The target is a PriB/PriC domain primosomal replication protein from Gammaproteobacteria, possibly just one domain of it. Its site is a mostly helical surface that mixes hydrophobic and charged side chains.

Target sequence: MRLDQIQQMIDKYVEAELAVLEGKSITFNGRNVTRENLAEIRKGREYWEERLSKVQRQQAHQNASGRFKLVRF

The binder is a nanobody of 118 residues, which starts as: QVQLVESGGGLVQAGGSLRLSCAASGSISGLYLVGWYRQAPGKERELVAAIVLSSGVTYYADSVKGRFTISRDNAKNTVYLQMNSLKPEDTAVYYCAALDLDTALSYWGQGTQVTVSS

In silico complex, binder last:
């Protein structure tokens, strides 16, 4: 899975969590996002953050070999 | 009880820069998502940028990508919004807001005025 696809997944989860912050009801993955399922949404984002971290570490090793700049948070 | 206090607003010429601060105090251990919002006269409040405090993951509205940077200093319980290349359309009251993980409640600051003159 490409880095930009992983980032898009993270963005979608952040958007859902922001809707809770804003007090809005939205649909996420066919379900309404509510306070009751906030923990589930957060866990989903954390999963994709871990995937991002793994891909970034892999790219850092490849970039060090090819003298590419490392991605930083 | 959570209190959010914004600072750093002011009057600036187009093309200029400002840095906003959002300081959190009170029972803040559960706060995990912080956003900067803005509201111009006659418009709806809109998201500008957000940060997940634990991971540092950021999110930006398209209108500010490449010009604004959100960051955090967890030791100071403060979130920043660095605003560069400011435009007159960035003129608004800027609000800091936070979501608490434990209660799922949101907290909002009182806002700070940013005015960008031509």
């Amino acid at each position: 899975m490409r880095l930009d696809q992983i980032q898009q997944m993270i963005d979608k989860y952040v958007e859902a969590e922001l809707a809770v912050l804003e007090g809005k009801s939205i649909t996420f993955n066919g379900r309404n996002v509510t306070r009751e399922n906030l923990a589930e949404i957060r866990k989903g984002r954390e999963y994709w953050e871990e995937r991002l971290s793994k891909v970034q570490r892999q790219q850092a090793h490849q970039n060090a070999s090819g003298r590419f700049k490392l991605v930083r948070f | 009880q959570v209190q959010l206090v914004e600072s750093g607003g002011g009057l600036v010429q187009a093309g200029g820069s400002l840095r906003l601060s959002c300081a959190a105090s009170g029972s803040i251990s559960g706060l995990y998502l912080v956003g900067w919002y803005r509201q111009a006269p006659g418009k709806e409040r809109e998201l500008v940028a957000a940060i997940v405090l634990s991971s540092g993951v950021t999110y930006y509205a398209d209108s500010v990508k490449g010009r604004f940077t959100i960051s955090r200093d967890n030791a100071k319980n403060t979130v920043y919004l660095q605003m560069n290349s400011l435009k007159p359309e960035d003129t608004a009251v800027y609000y800091c807001a936070a979501l608490d993980l434990d209660t799922a409640l949101s907290y909002w600051g009182q806002g700070t005025q940013v005015t960008v003159s031509s």

Residues are numbered sequentially along each chain, not by an antibody scheme, and every mutation is in the binder. All structures and binding effects here come from computation rather than measurement.

Ala104, in CDR3, rests against target Arg35 and hydrogen-bonds to it through the backbone. Is the Ala104 to Tyr variant predicted to lose affinity for the target?

Result: Yes, predicted affinity is lost. The tyrosine touches target Arg35 and Leu38, but the backbone bond disappears, as does the packing of binder Tyr32 against target Glu17. The bulky ring may displace the loop.

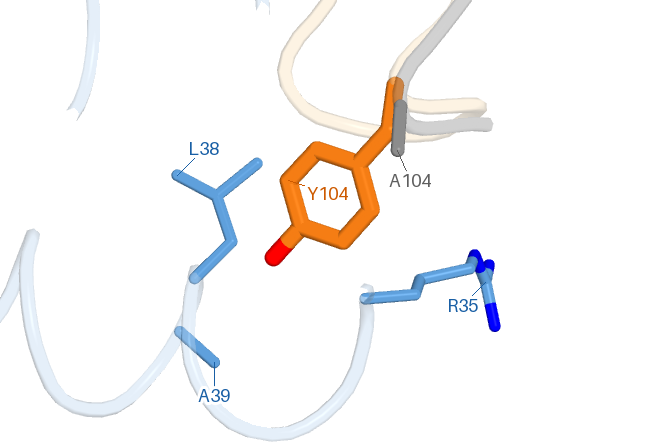
Ala104 to Tyr beside target Arg35, Leu38 and Ala39, with the old side chain gray, the new one orange and target residues blue. Each close-up shows one of several predicted models, with close polar atoms joined by dashes; some don't hold up in repeat predictions, and the text doesn't count them.

Ser55, in CDR2, hydrogen-bonds to target Glu49. Relative to the running best, still the starting design, is the Ser55 to Arg variant a tighter or a looser binder?

Result: Much looser, as modelled. Arginine lies against Glu49 without the hydrogen bond, and binder Tyr32, Ala50 and Val52 lose contact with target Arg42, Leu18 and Arg45, respectively. Despite its complementary charge, it is probably too long for this spot.

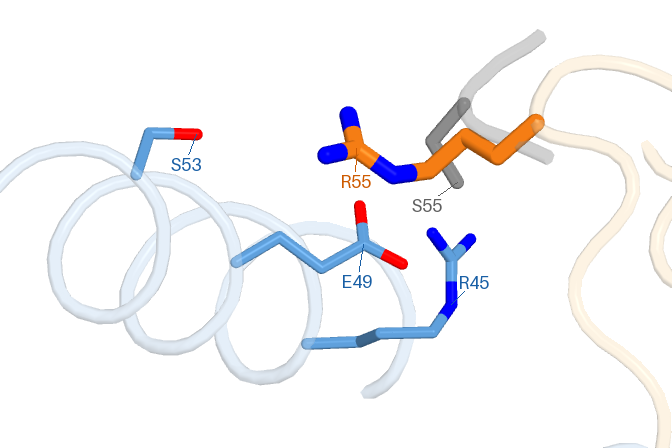
Ser55 to Arg, with target Arg45, Glu49 and Ser53.

Tyr32, in CDR1, hydrogen-bonds to target Glu17 and packs against Glu17 and Arg42. Predict the direction in which Tyr32 to His shifts affinity.

Result: Downward; computed affinity drops sharply. Histidine finds no stable contact, and binder Leu99 loses target Val20. In this design, the shorter ring apparently cannot replace tyrosine's reach.

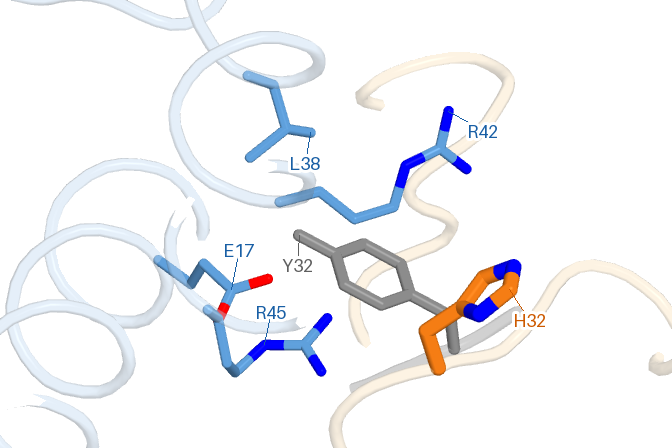
Tyr32 to His, with target Glu17, Leu38, Arg42 and Arg45.

Asp102, in CDR3, has no lasting contact with the target. Is the Asp102 to Arg variant predicted to lose affinity?

Result: No, it gains predicted affinity and becomes the running best, so Arg102 is carried forward. Arginine makes no lasting contact either, leaving the gain unexplained by direct interactions.

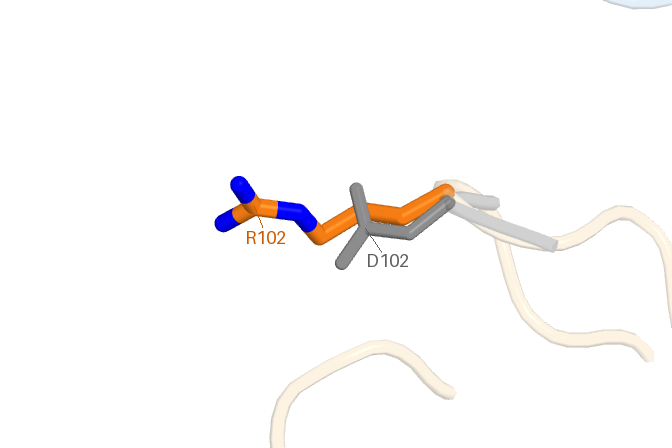
Asp102 to Arg, with no target residue near enough to draw.

Leu33, in CDR1, nestles against target Glu17, Leu18 and Leu21. Relative to the running best, is the Leu33 to Ile variant tighter or looser?

Result: Far looser, by prediction. Isoleucine keeps only Leu18, while binder Tyr59 loses target Leu18 and binder Ala97 loses target Leu21. Isoleucine branches closer to the backbone than leucine does, which likely spoils the fit among its present neighbours.

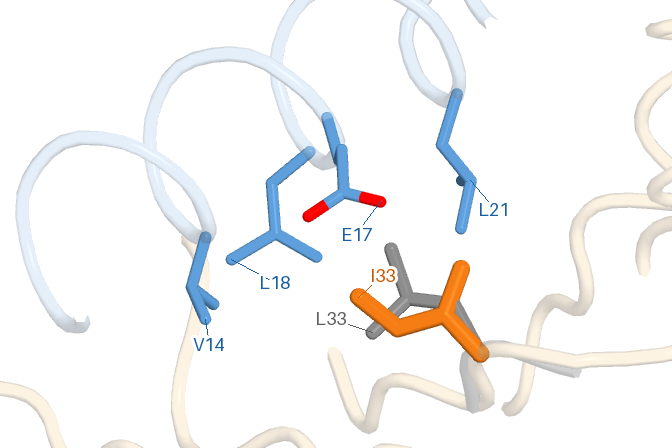
Leu33 to Ile, with target Val14, Glu17, Leu18 and Leu21.

In CDR3, Leu99 contacts target Val20, Leu21 and Leu38, and Leu101 contacts target Arg42. Predict the direction in which Leu99 to Phe together with Leu101 to Thr shifts affinity.

Result: Neither direction; predicted affinity is about unchanged, and the pair is not kept. Phe99 meets target Leu18 and Leu21, and the Thr101 backbone hydrogen-bonds to Arg42. Binder Leu33 and Tyr37 lose target Leu21, and binder Ala50 loses target Leu18, so gains and losses may cancel.

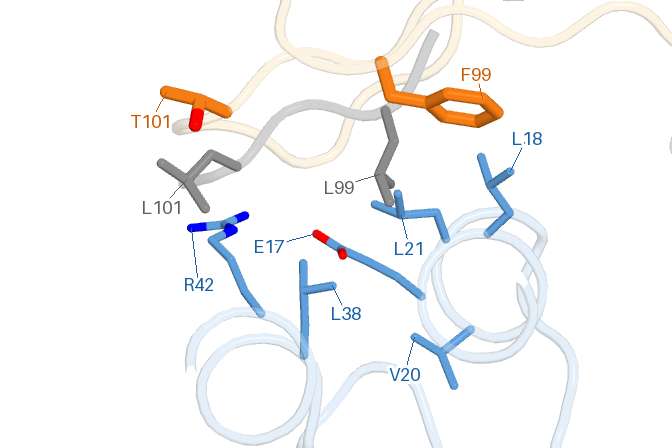
Leu99 to Phe and Leu101 to Thr, with target Leu18, Val20, Leu21, Leu38 and Arg42.

The running best thus retains Leu99 against target Val20, Leu21 and Leu38. Is the Leu99 to Arg variant predicted to lose affinity?

Result: Yes, a great deal of predicted affinity is lost. The binder can no longer be placed reliably on the target. A charged group is probably costly to bury among these hydrophobic side chains.

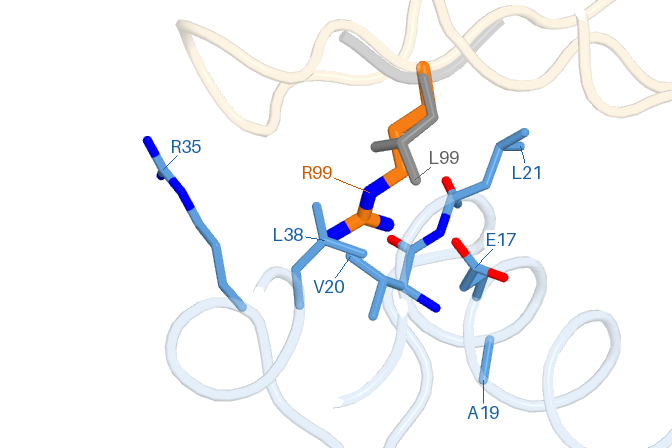
Leu99 to Arg, overlaid on the earlier design's pose, with target Val20, Leu21 and Leu38.

Asp100, in CDR3, only grazes target Leu38. Is the Asp100 to Ala variant a tighter or a looser binder than the running best?

Result: Looser, as computed. Alanine grazes Leu38 too, so the contacts do not explain the loss. The aspartate might help shape the loop.

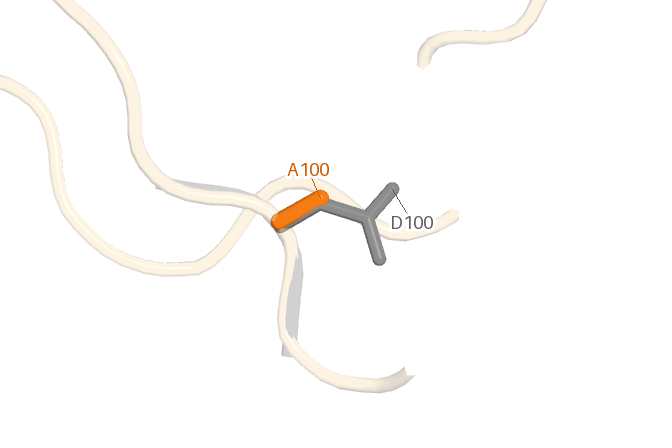
Asp100 to Ala, with no target residue close enough to show.

Binder Leu33 sits against target Glu17, Leu18 and Leu21. Predict the direction in which Leu33 to Tyr shifts affinity.

Result: Downward; expected affinity falls steeply. No dependable binding arrangement emerges, which suggests that a large ring with a polar tip does not fit this space.

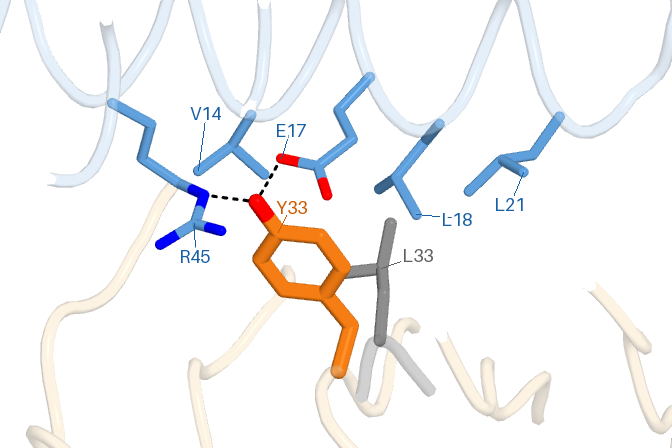
Leu33 to Tyr, with target Val14, Glu17, Leu18, Leu21 and Arg45.

Binder Ser55 holds its hydrogen bond to target Glu49. Is the Ser55 to Asp variant predicted to lose affinity?

Result: Yes, the predicted loss is large. Aspartate puts a negative charge beside that of Glu49, and repulsion probably disturbs CDR2. Binder Val52 loses target Arg45, and binder Tyr59 loses its packing against target Asp11 and its bond to Glu15. A new contact between binder Leu101 and target Leu38 does not compensate.

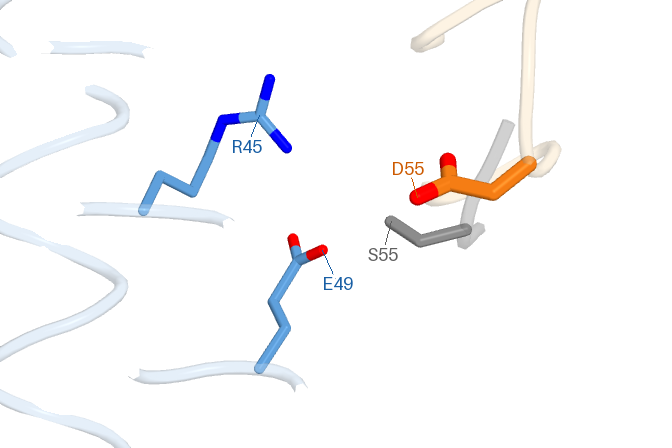
Ser55 to Asp, with target Arg45 and Glu49.

The target partners of binder Leu33 are again Glu17, Leu18 and Leu21. Relative to the running best, is the Leu33 to Glu variant tighter or looser?

Result: Much looser in the prediction, with no trustworthy placement on the target. A carboxylate here would face two leucines and another glutamate, likely paying for both lost hydration and charge repulsion.

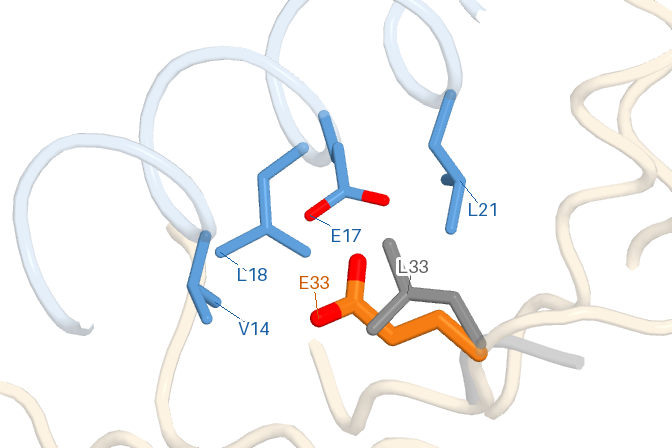
Leu33 to Glu, overlaid on the earlier design's pose, with target Val14, Glu17, Leu18 and Leu21.

In the running best, Tyr32 hydrogen-bonds to target Glu17 and leans on Glu17 and Leu38. Predict the direction in which Tyr32 to Asn shifts affinity.

Result: Downward; modelled affinity drops. Asparagine merely brushes target Arg45, and the backbone of binder Thr103 loses a hydrogen bond to target Arg35. Like histidine, this shorter polar residue seems a poor substitute for the tyrosine.

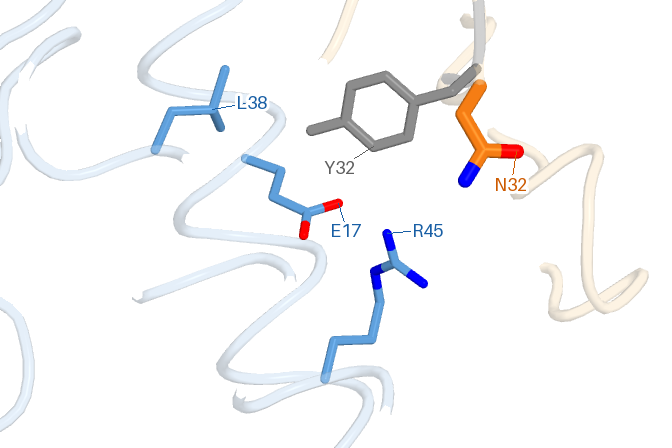
Tyr32 to Asn, with target Glu17, Leu38 and Arg45.

Leu101, in CDR3, lies along target Arg42. Is the Leu101 to Glu variant predicted to lose affinity?

Result: No, predicted affinity is roughly preserved, and the running best keeps leucine. Glutamate still packs against Arg42 and adds a salt bridge to it, but binder Thr103 loses its backbone bond to target Arg35. That loss, or the cost of shedding water, may offset the bridge.

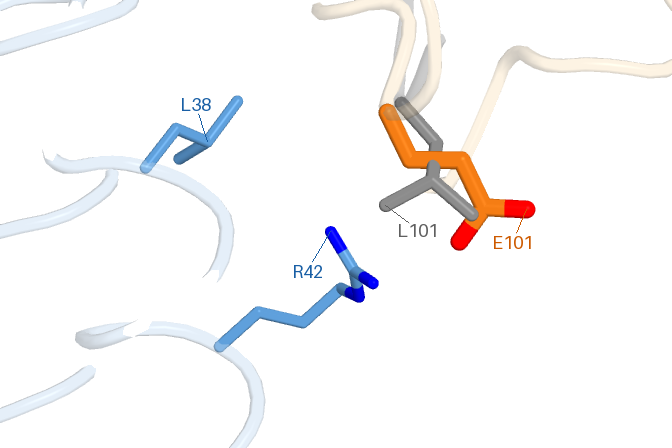
Leu101 to Glu, with target Leu38 and Arg42.

Binder Leu33 touches target Glu17, Leu18 and Leu21, while binder Leu99 touches target Val20, Leu21 and Leu38. Is the variant combining Leu33 to Ile and Leu99 to Phe tighter or looser than the running best?

Result: Tighter, as modelled, and both mutations are carried forward. Ile33 contacts target Glu17 and Leu18, and Phe99 covers target Leu18 and Leu21. Binder Tyr32 gains Leu21, and framework Lys65 forms a salt bridge with target Asp11, although binder Tyr37 gives up Leu21 and binder Ala50 and Tyr59 give up Leu18. Ile33 alone is strongly unfavorable and Phe99 with Thr101 is neutral, so the two shapes probably complement each other, with the ring covering the leucine that isoleucine misses.

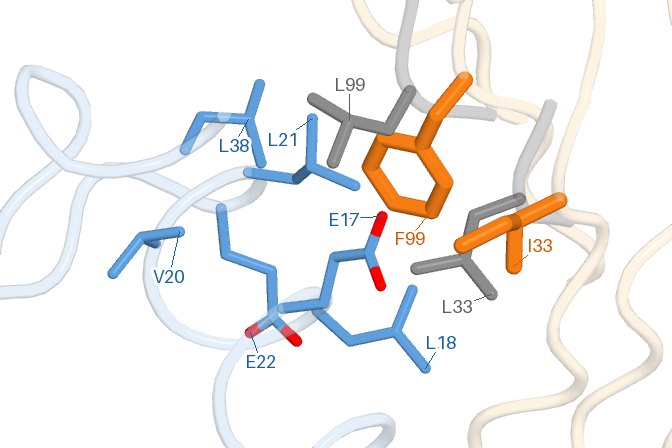
Leu33 to Ile and Leu99 to Phe, with target Glu17, Leu18, Val20, Leu21 and Leu38.

In this running best, Ser55 still hydrogen-bonds to target Glu49. Predict the direction in which Ser55 to Leu shifts affinity.

Result: Downward; predicted affinity drops. Leucine touches Glu49, but its side chain cannot hydrogen-bond. Arginine, aspartate and leucine all forfeit that bond, suggesting that a small hydroxyl suits this position.

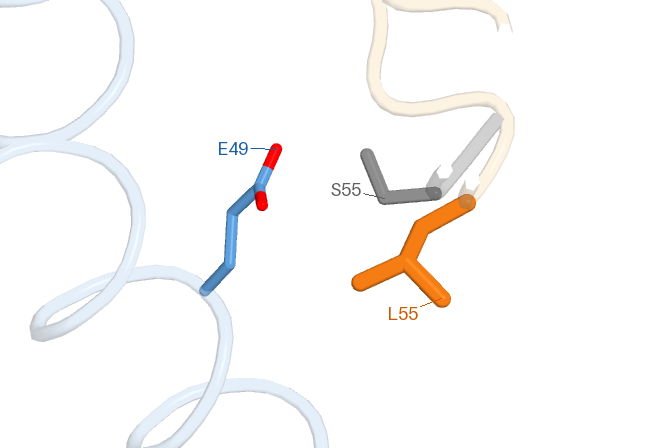
Ser55 to Leu, with target Glu49.

Val57, in CDR2, rests on target Glu49. Is the Val57 to Tyr variant predicted to lose affinity?

Result: No, it gains predicted affinity, and Tyr57 joins the running best. Tyrosine packs against target Ile10 and Leu52 and hydrogen-bonds to target Asp11 and the backbone of Gln7. Its ring and hydroxyl likely help by reaching hydrophobic and polar partners beyond valine's range.

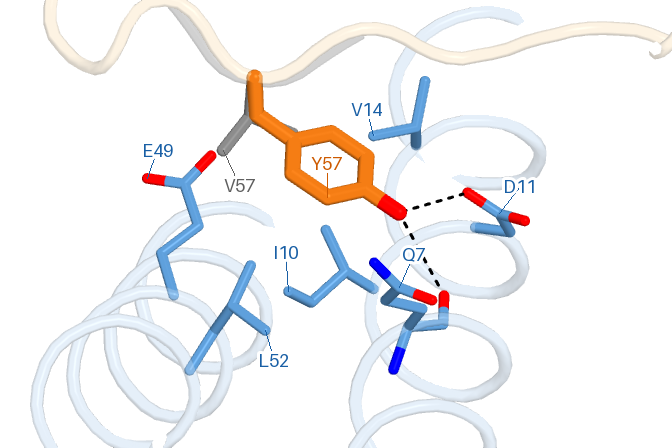
Val57 to Tyr, with target Gln7, Ile10, Asp11, Glu49 and Leu52.

Binder Tyr57 now engages target Gln7, Ile10, Asp11 and Leu52. Relative to the running best, is the Tyr57 to Lys variant tighter or looser?

Result: Far looser, by computation, and the binder's position becomes uncertain. Even with acidic target residues nearby, a flexible positive chain apparently cannot replace the ring's packing and the hydroxyl's bonds.

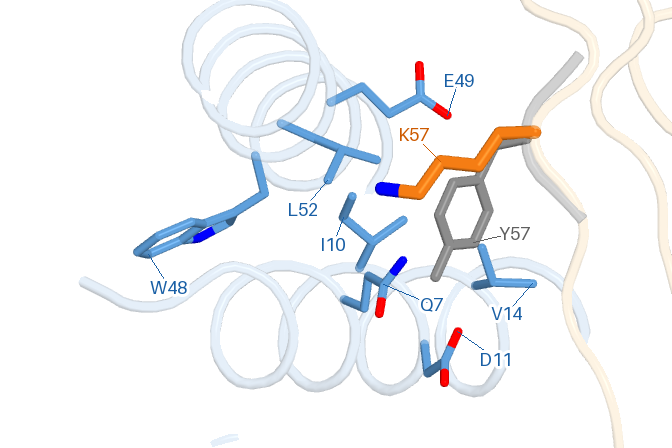
Tyr57 to Lys, overlaid on the earlier design's pose, with target Gln7, Ile10, Asp11, Glu49 and Leu52.

Binder Tyr32 now hydrogen-bonds to target Glu17 and packs against Glu17 and Leu21. Predict the direction in which Tyr32 to Met shifts affinity.

Result: Neither direction; expected affinity is about the same, and tyrosine stays. Methionine has no persistent target contact, so contacts do not explain why it fares better than histidine or asparagine. The Glu17 bond appears dispensable here. Hydrophobic bulk may matter more, or the mutations adopted since those variants may make the position more tolerant.

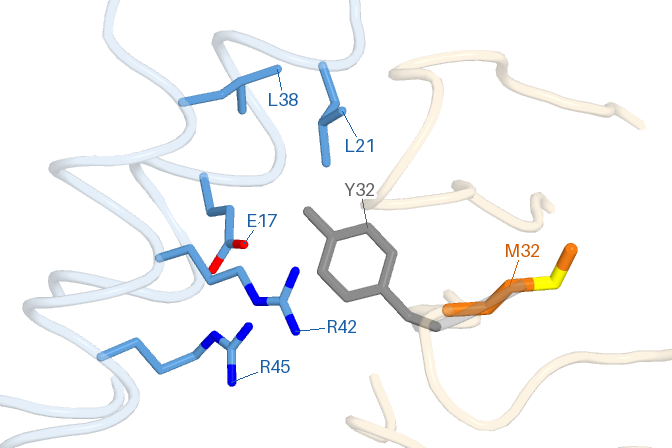
Tyr32 to Met, with target Glu17, Leu21, Leu38, Arg42 and Arg45.

The best design overall carries Leu33 to Ile, Val57 to Tyr, Leu99 to Phe and Asp102 to Arg. It is predicted to bind far better than the starting design, with a confidently modelled interface.

Final sequence: QVQLVESGGGLVQAGGSLRLSCAASGSISGLYIVGWYRQAPGKERELVAAIVLSSGYTYYADSVKGRFTISRDNAKNTVYLQMNSLKPEDTAVYYCAAFDLRTALSYWGQGTQVTVSS

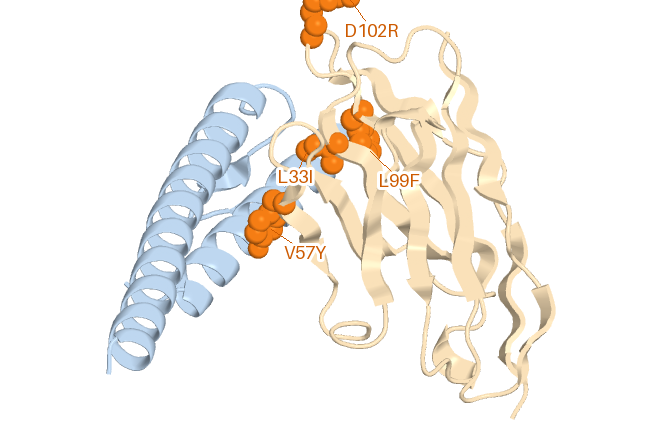
The whole final complex, with the target pale blue, the binder pale orange and side chains that differ from the start as orange spheres.

Against this target, the predictions favor a well-matched hydrophobic pair at binder positions 33 and 99, covering target Leu18 and Leu21. Isoleucine with phenylalanine is the best pairing tried, and the two positions are best chosen together. In CDR2, the predictions favor a small hydrogen-bonding serine at 55 for target Glu49, and a tyrosine at 57 to reach target Gln7, Ile10, Asp11 and Leu52. Binder position 32 accepts tyrosine or, in the final setting, methionine, while 101 accepts leucine or glutamate beside target Arg42. Binder Asp100 and Arg102 are preferred despite little or no direct contact.

Several binder residues support the modelled interface without being tested by mutation. Tyr37 hydrogen-bonds to target Glu22 and Tyr59 to target Glu15, Leu47 lies against target Leu18 and Val52 against target Arg45, and Lys65 pairs with target Asp11.

In the binder, the predictions disfavor charge where hydrophobic packing is needed, as with glutamate at 33, lysine at 57 or arginine at 99. They also disfavor tyrosine at 33 or 104, isoleucine at 33 without its phenylalanine partner, shorter polar residues at 32, and larger or charged residues at 55.